# Antibody mutations against a heavy-metal-associated domain

The site on this heavy-metal-associated domain-containing protein from Gemmatimonadota posed a mixed chemical problem: an antibody Fv had to cover small alanines and glycines while accommodating nearby carboxylates and a lysine. No design was made or assayed; all structures and binding effects were computed.

Target sequence: MDTVTLHIEGMSCGHCVNAVNKALNGVEGAKVVSVQIGRAVVETAPDGPSVDRLVAAVDEAGYDATPTTA

Starting Fv: VH: QVHLVQSGAEVKEPGSSVTVSCKASGGVFGILPISWVRQAPGQGLEWMGGIDLLLGTTTSAQRFQGRVTFTADESTTTVYMDLSSLRSDDTAVYYCARLFVRHSPKNPDRISKYFDSWGQGTLVTVSS VL: EIVMTQSPATLSLSSGERATLSCRASRSVSSSFAWYQQKPGQAPRLLIYDASNLATGFSARFAGSGSGTEFTLTISSLQSEDSAIYYCQQTQRGGITTFGQGTKVEIK

Structure prediction before any mutation:
Amino acid sequence: MDTVTLHIEGMSCGHCVNAVNKALNGVEGAKVVSVQIGRAVVETAPDGPSVDRLVAAVDEAGYDATPTTA
Amino acid sequence: QVHLVQSGAEVKEPGSSVTVSCKASGGVFGILPISWVRQAPGQGLEWMGGIDLLLGTTTSAQRFQGRVTFTADESTTTVYMDLSSLRSDDTAVYYCARLFVRHSPKNPDRISKYFDSWGQGTLVTVSS
Amino acid sequence: EIVMTQSPATLSLSSGERATLSCRASRSVSSSFAWYQQKPGQAPRLLIYDASNLATGFSARFAGSGSGTEFTLTISSLQSEDSAIYYCQQTQRGGITTFGQGTKVEIK
């Protein structure tokens, strides 16, 4: 299990959290741990989706995401 | 990118109803609104309304209120437009389209909205 | 309701000429202003979003400009494949949308 943290711009309300949560849960092999304003944490299986695929899913929902380095 | 595929052409009698389906694939379903736009022969584009699946709400243009219903089935990633009490001036091509919404934290009044994907259209002919 | 008025109704030009299409809104509109291209028998296709951003798959010959109530689409060197009807569009809060009546561009 790998953990990916995303910084997400454009989130300002509860509707935004629901949209990002739904987008990330739609990615095969990803399990959303948390979504809050500005941040999402996702667990991925060893053969799971790339970080770029997670970023693309959030972009498809209308928000800008960047991976956060620890 | 989302792809929208609509049901086939229909020929209807005045006073009847029609249901047009719009199946989404290749993108994330249920987050962005799906709208309906029609075009009578030789005429421009006319927005009818749509459905926001995330919020569970619908909006209809005033001229169609009472006659149009928008619904969805998440299990088949399909939205539906039902238009009742058909008249000859309802003869048109009916399009579904996804309203893409881009959010900005710095200027919320500048939310970007546009139809980034369109179905192929469904001709509905109401005999006169 | 915001009324979108396009001019001219028809623009008939020779290949290689510069085409200029205008769209006027009855009230000031936000950045949610777009242009669509529609060819006969086809669905509309997003051409310009946010007044000036070119959609993927279109030549840089297309450019959008304007703000407030006045918007312009230009085609710098008209090609045969640009023959189409062009619609402007605005979207308000709640998704309420209006389109202009269209400008038909044709090659002489």
């Amino acid at each position: 299990m790998d953990t990916v943290t995303l910084h997400i711009e454009g989130m300002s309300c509860g509707h935004c959290v629901n949209a990002v949560n739904k987008a990330l849960n739609g990615v095969e092999g990803a399990k959303v741990v948390s979504v809050q304003i500005g941040r999402a944490v996702v667990e991925t299986a060893p053969d799971g989706p790339s970080v770029d695929r997670l970023v693309a899913a959030v972009d498809e929902a209308g928000y800008d995401a960047t991976p956060t380095t620890a | 990118q989302v792809h929208l595929v609509q049901s086939g052409a229909e020929v209807k009698e005045p006073g009847s109803s029609v249901t047009v389906s719009c199946k989404a694939s290749g993108g994330v379903f249920g987050i962005l609104p799906i709208s309906w736009v029609r075009q009578a022969p030789g005429q421009g584009l006319e927005w009818m309304g749509g459905i926001d699946l995330l919020l569970g709400t619908t909006t209809s243009a005033q001229r169609f209120q009472g006659r149009v219903t928008f619904t969805a089935d998440e299990s088949t990633t399909t939205v539906y437009m039902d238009l009742s009490s058909l008249r000859s001036d309802d003869t048109a091509v009916y399009y579904c389209a996804r309203l893409f919404v881009r959010h900005s934290p710095k200027n919320p009044d500048r939310i970007s909205k546009y139809f980034d994907s369109w179905g192929q259209g469904t001709l509905v002919t109401v005999s006169s | 309701e915001i009324v979108m008025t396009q001019s001219p109704a028809t623009l008939s030009l020779s290949s290689g000429e510069r085409a200029t299409l205008s769209c006027r809104a009855s009230r000031s509109v936000s950045s949610s202003f777009a242009w669509y291209q529609q060819k006969p028998g086809q669905a509309p296709r997003l051409l310009i979003y946010d007044a000036s951003n070119l959609a993927t798959g279109f030549s840089a010959r297309f450019a959008g400009s304007g703000s407030g109530t006045e918007f312009t689409l230009t085609i710098s060197s008209l090609q045969s494949e640009d023959s189409a009807i062009y619609y402007c569009q605005q979207t308000q809060r709640g998704g309420i949308t209006t389109f202009g009546q269209g400008t038909k561009v044709e090659i002489k």

Numbering ran sequentially along each chain, with antibody residues marked heavy or light. Initially, heavy CDR-H1 and CDR-H2 lay on the target helix spanning H15 to A23, while CDR-H3 reached target D59 to D64 and E9 to G10. Each variant was built from the incumbent, the best design so far.

## 1. Heavy L54Y/R98K

Judged against the incumbent, the predicted hold of heavy L54Y/R98K on the target was looser. In CDR-H2, heavy L54 had rested on target N18 and A19; in CDR-H3, heavy R98 had formed a salt bridge with target E60. The variant could not be placed reliably. Either the bulkier ring or lysine's shorter reach may have been responsible.

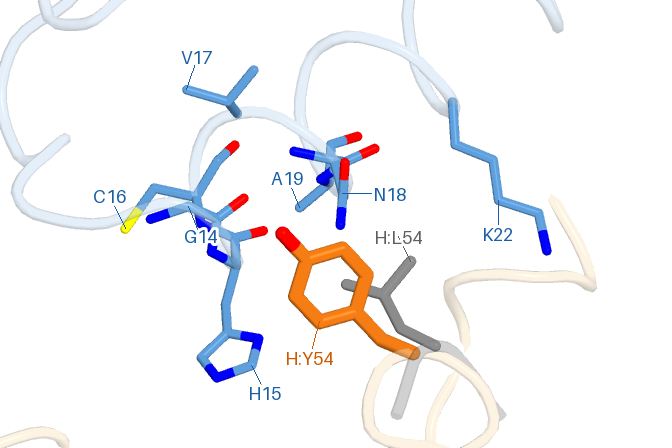
Heavy L54Y laid onto the earlier pose near target N18 and A19, with the old side chain gray, the new one orange and target residues blue. The close-ups each come from a single predicted structure, whose polar contacts are dashed; some don't hold up in repeat predictions, and the text doesn't count them.

## 2. Heavy F29Y/R102K

Under heavy F29Y/R102K, predicted affinity moved downward. Heavy F29 in CDR-H1 had only grazed target K22. Heavy R102 in CDR-H3 had paired with target D59 and D64 and hydrogen-bonded to the D59 and Y63 backbone. No dependable pose emerged, and the mutations' effects could not be separated.

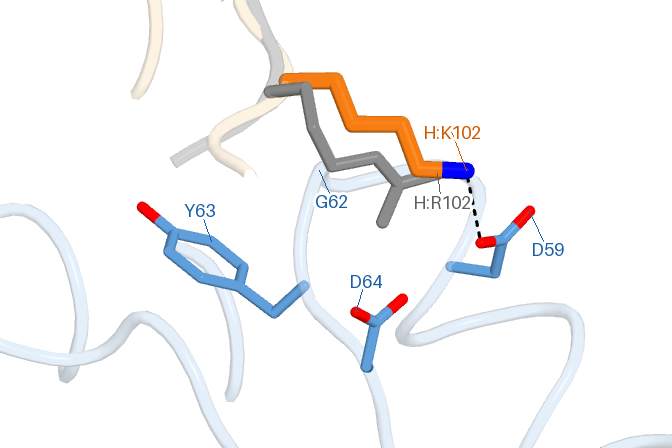
Heavy R102K beside target D59, Y63 and D64.

## 3. Heavy V101I/D109G

The binder with heavy V101I/D109G was a stronger predicted hit and became the incumbent. Within CDR-H3, heavy 101 skimmed target A61 and G62 before and after, while heavy 109 made no lasting contact. The contacts did not explain the gain.

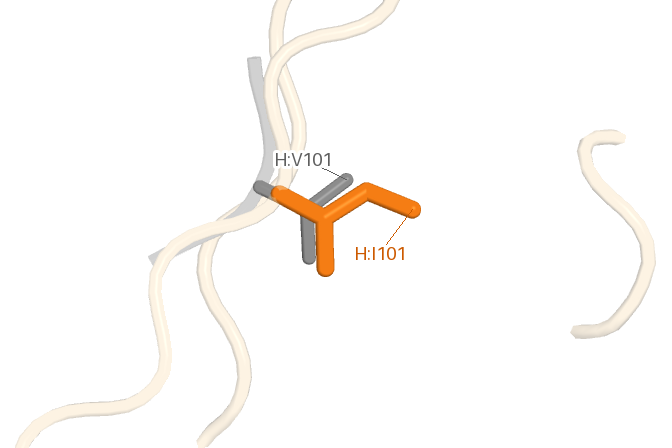
Heavy V101I, with no target residue close enough to draw.

## 4. Heavy G27N/F100H

The modelled hold of heavy G27N/F100H was far looser than the incumbent's. Heavy G27 in CDR-H1 had brushed target E60, and heavy F100 in CDR-H3 had covered target G62. The variant's placement was uncertain. Glycine leaves backbone exposed, a surface that phenylalanine may have covered better than the smaller, polar histidine.

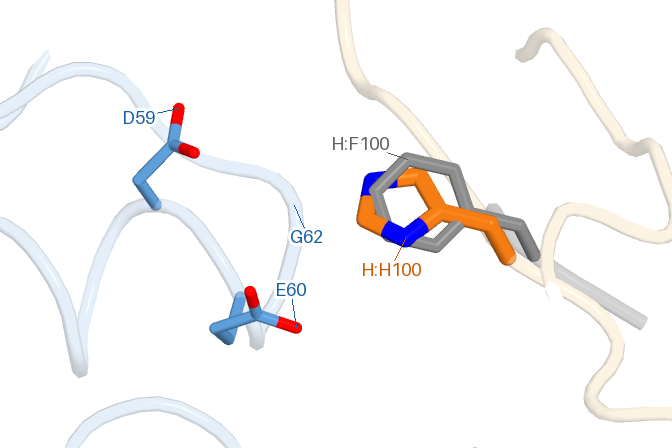
Heavy F100H near target E60 and G62.

## 5. Heavy Y114R/light Q92E

With heavy Y114R/light Q92E, computed affinity rose, and both mutations were carried forward. Neither position, in CDR-H3 and CDR-L3 respectively, touched the target consistently before or after, so any benefit was presumably indirect.

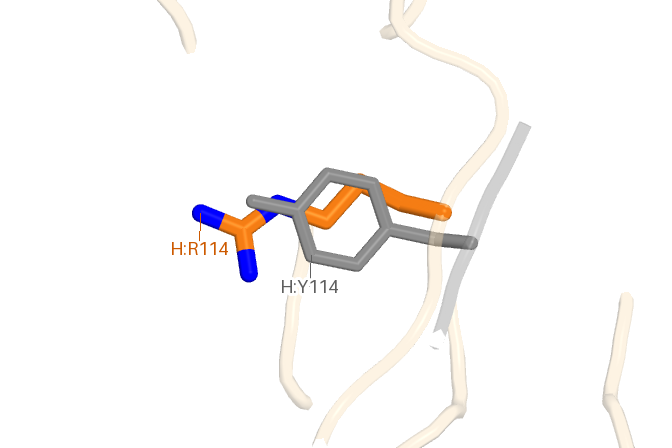
Heavy Y114R, with no target residue within drawing range.

## 6. Heavy R102F/S104D

Heavy R102F/S104D gave a much weaker predicted hit. Phenylalanine could supply neither of heavy R102's salt bridges to target D59 and D64, a plausible cause of the loss. Its CDR-H3 neighbor, heavy S104, had only grazed target G10. No reliable complex was obtained.

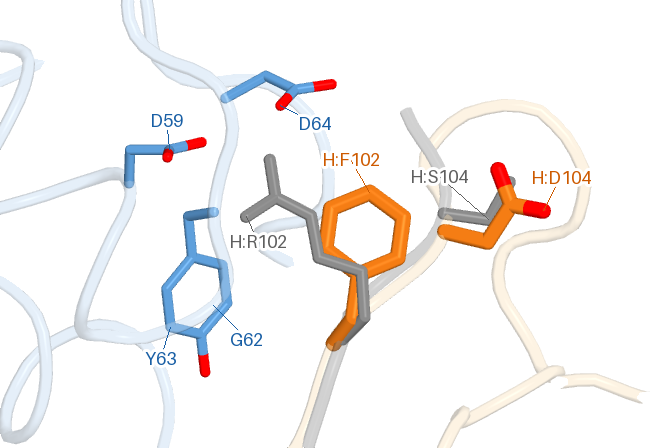
Heavy R102F/S104D near target D59, Y63 and D64.

## 7. Heavy I31V/R102P

Against the incumbent, heavy I31V/R102P was predicted to hold more loosely. In CDR-H1, heavy V31 kept isoleucine's contacts with target A19, K22, A23 and A61. Heavy P102, uncharged and unable to donate hydrogen bonds, merely brushed target G62, and heavy H103 lost its hydrogen bond to target Y63. These losses apparently outweighed new contacts from heavy V28 to target A57 and E60.

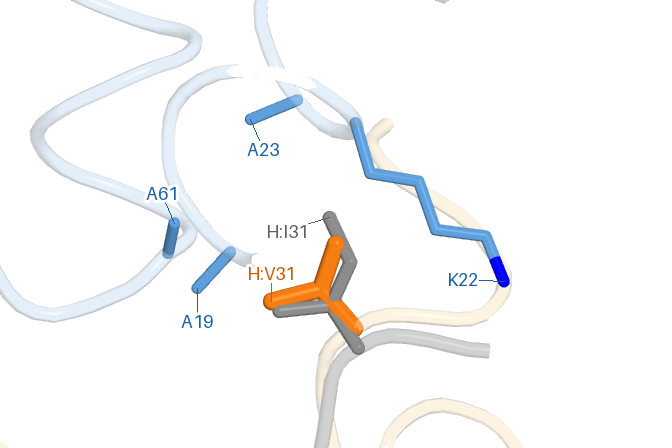
Heavy I31V among target A19, K22, A23 and A61.

## 8. Heavy R102K/S104D

Under heavy R102K/S104D, expected affinity moved upward, giving a new incumbent. Of the arginine's contacts, heavy K102 kept only the salt bridge to target D64. Heavy D104 still skimmed target G10, and heavy V28 gained packing against target E60. These changes did not clearly explain the gain, but lysine was evidently tolerated here, suggesting that heavy F29Y or the earlier background had hurt variant 2.

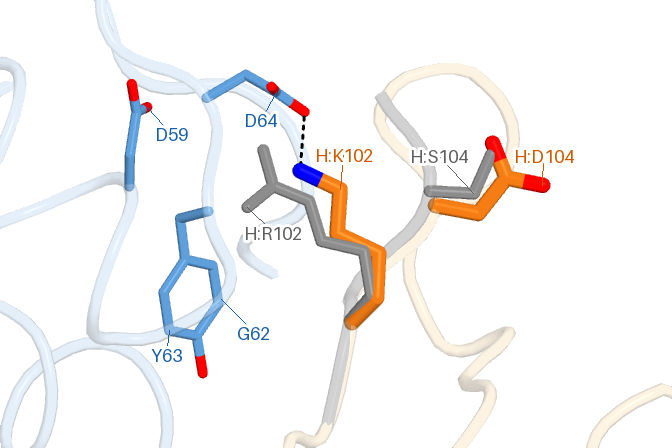
Heavy R102K/S104D beside target D59, Y63 and D64.

## 9. Heavy L54W/P108Y

The binder carrying heavy L54W/P108Y was a far weaker computed hit. Heavy L54 had lain on target N18 and A19, and heavy P108 in CDR-H3 on target S12. The model found no convincing pose. As in variant 1, an aromatic ring at heavy 54 may have crowded the helix, although neither variant isolated it.

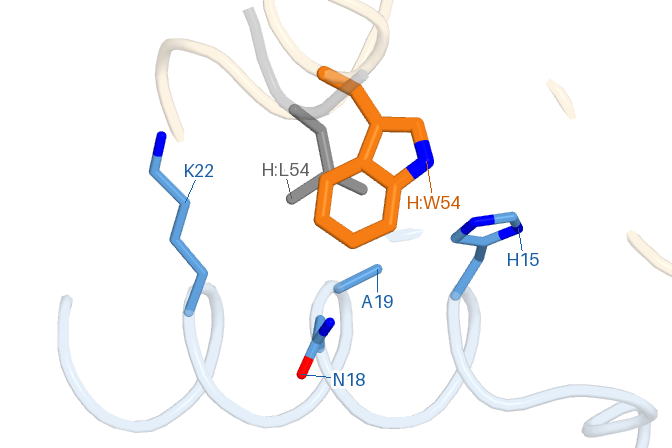
Heavy L54W near target H15, N18, A19 and K22.

## 10. Heavy G26Y/P108L

The predicted hold of heavy G26Y/P108L was neither firmer nor looser, and the incumbent stayed. Heavy L108 extended proline's contact with target S12 to G10 and M11. In CDR-H1, however, heavy Y26 lost glycine's faint contact with target E60, and heavy V28 left target A23. Gains and losses may have cancelled.

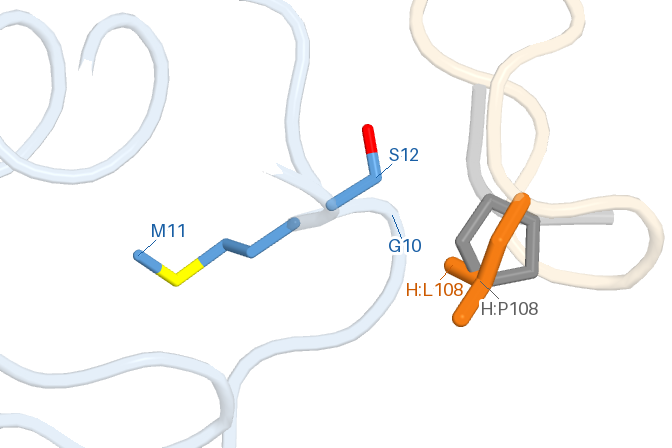
Heavy P108L beside target G10, M11 and S12.

## 11. Heavy F100H/P108L

With heavy F100H/P108L, modelled affinity fell sharply. Heavy F100 had rested against target E60 and G62, and heavy P108 against target S12; the variant had no trustworthy pose. Because leucine had been tolerated in variant 10, and histidine had also accompanied the drop in variant 4, heavy F100H was the likelier cause.

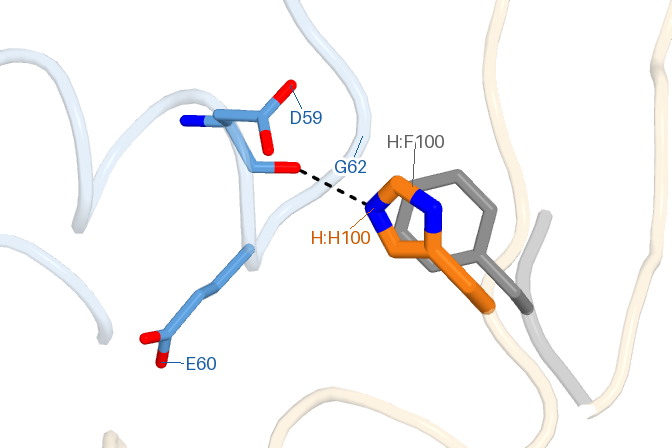
Heavy F100H beside target D59, E60 and G62.

## 12. Heavy I31V/G56D

Heavy I31V/G56D was a stronger predicted hit and replaced the incumbent. Heavy V31 again covered target A19, K22, A23 and A61 with one carbon fewer, while heavy 56 in CDR-H2 stayed clear of the target. The contacts singled out neither mutation, but the result pointed to heavy R102P as the liability in variant 7.

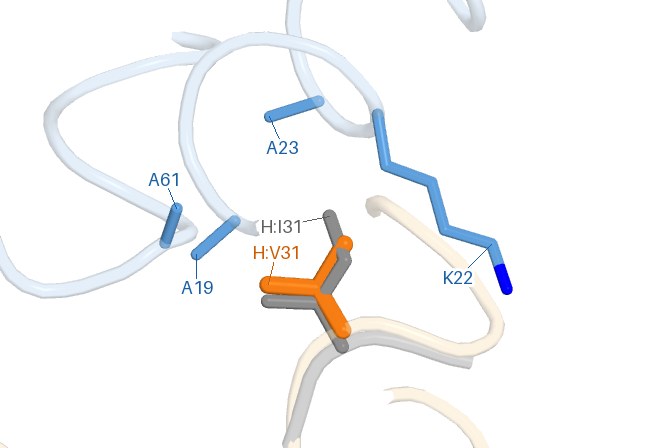
Heavy I31V against target A19, K22, A23 and A61.

## 13. Heavy L53A/L54I

Relative to the incumbent, heavy L53A/L54I had a looser computed hold. In CDR-H2, heavy 53 still grazed target K22, and heavy I54 added target H15 to leucine's contacts with N18, A19 and K22. Elsewhere, heavy V28 lost target A57 and heavy P108 lost target S12. Altered branching or reduced bulk may have shifted the binder.

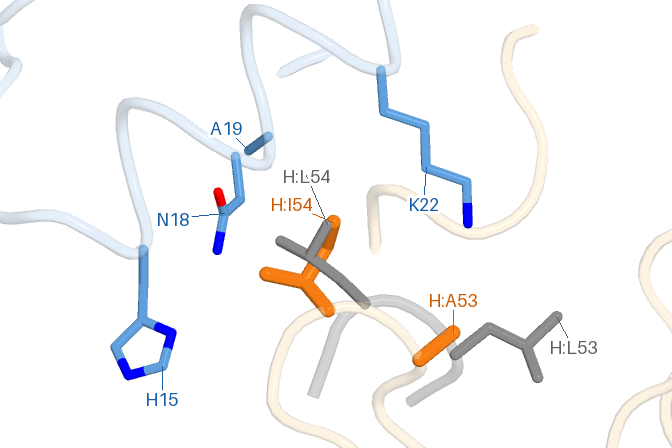
Heavy L53A/L54I near target H15, N18, A19 and K22.

## 14. Heavy L32I/D104Q

Under heavy L32I/D104Q, predicted affinity dropped steeply. Heavy 32 in CDR-H1 went from brushing target E60 and A61 to packing against A61, while heavy 104 still skimmed target G10. Heavy K102 gained target G62, but heavy P105 left target D64 and heavy G30 lost its backbone hydrogen bond to target K22. The β-branched isoleucine may have distorted CDR-H1.

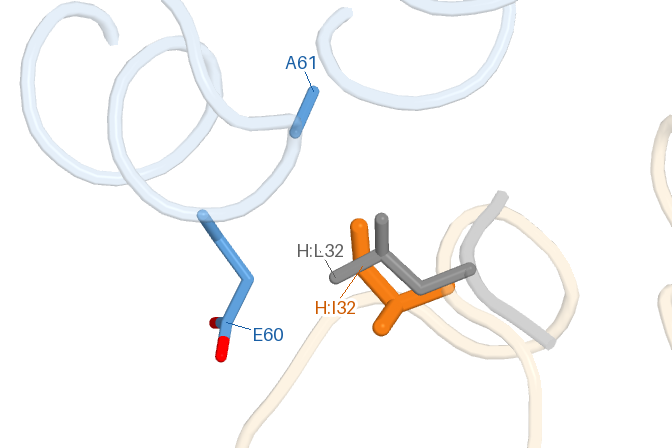
Heavy L32I beside target E60 and A61.

## 15. Heavy V31I/P33T

The binder with heavy V31I/P33T was expected to be a much weaker hit. Heavy I31 lacked valine's contact with target A23, and heavy 33 remained off the target. Heavy K102 and P108 gained contacts, but heavy V28 lost target A57 and E60, and the hydrogen bond from heavy G30 to target K22 vanished. Since isoleucine had served earlier incumbents, removing the proline that plausibly stiffened CDR-H1 was the stronger suspect.

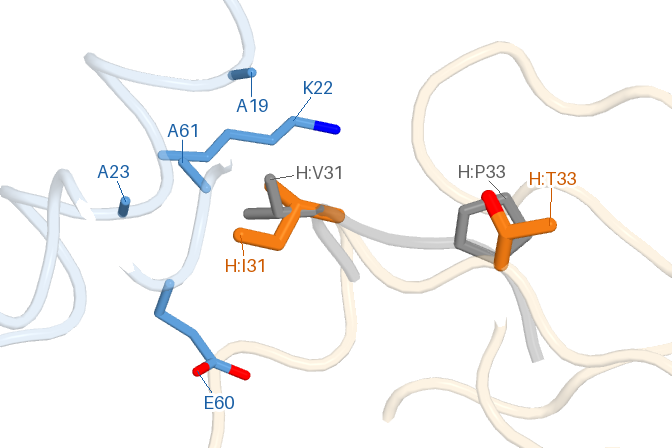
Heavy V31I/P33T near target A19, K22, A23 and A61.

## 16. Heavy L55F/H103N

Judged against the incumbent, the modelled hold of heavy L55F/H103N was far looser. In CDR-H2, heavy F55 rested on target H15 as leucine had. In CDR-H3, heavy N103 kept the backbone hydrogen bond to target G62 and packing on Y63, but lost histidine's G10 contact and hydrogen bond to Y63. Heavy V28 and K102 gained contacts, while heavy P105 and P108 left target D64 and S12. Asparagine may have been too small to bridge the two target loops.

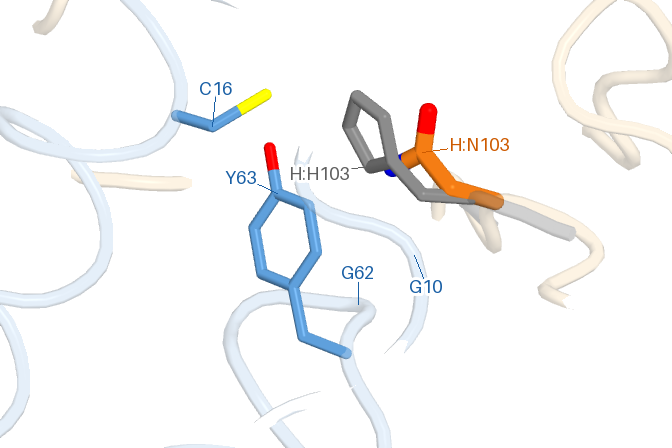
Heavy H103N near target G10, G62 and Y63.

## Final design and site preferences

Variant 12 was the best overall, with a confidently modelled interface and far stronger predicted binding than the start. It carried heavy I31V/G56D/V101I/R102K/S104D/D109G/Y114R and light Q92E.

Final Fv: VH: QVHLVQSGAEVKEPGSSVTVSCKASGGVFGVLPISWVRQAPGQGLEWMGGIDLLLDTTTSAQRFQGRVTFTADESTTTVYMDLSSLRSDDTAVYYCARLFIKHDPKNPGRISKRFDSWGQGTLVTVSS VL: EIVMTQSPATLSLSSGERATLSCRASRSVSSSFAWYQQKPGQAPRLLIYDASNLATGFSARFAGSGSGTEFTLTISSLQSEDSAIYYCQQTERGGITTFGQGTKVEIK

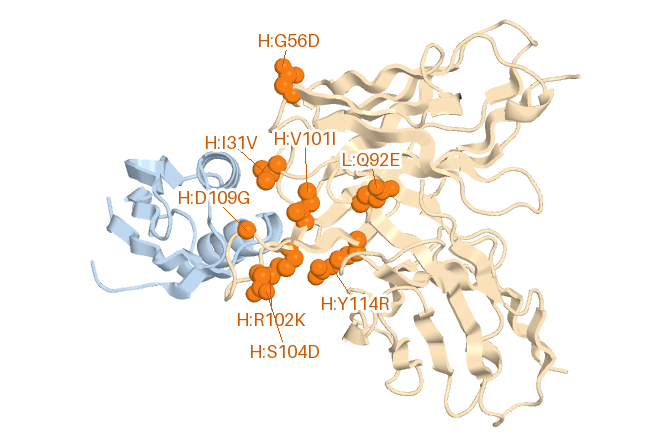
The final complex, with the target pale blue, the binder pale orange and side chains differing from the start as orange spheres.

The heavy chain carried the interface. Along the target helices, the predictions favored aliphatic side chains: heavy V28 on target A23, A57 and E60, heavy V31 on target A19, K22, A23 and A61, and heavy L54 and L55 across target H15 to K22. Target K22 was held by the heavy G30 backbone and framework heavy E74.

In CDR-H3, they favored cations facing carboxylates, with heavy R98 at target E60 and lysine or arginine at heavy 102 by target D64. Rings suited the glycine-bearing loops, with heavy F100 over target G62 and heavy H103 between target G10 and Y63.

Because mutations came in pairs, the warnings remained inferences. The predictions disfavored aromatics at heavy 54, histidine at heavy 100, uncharged residues at heavy 102, asparagine at heavy 103, and disturbing heavy L32 or P33. Broader contact at one position did not by itself improve predicted binding.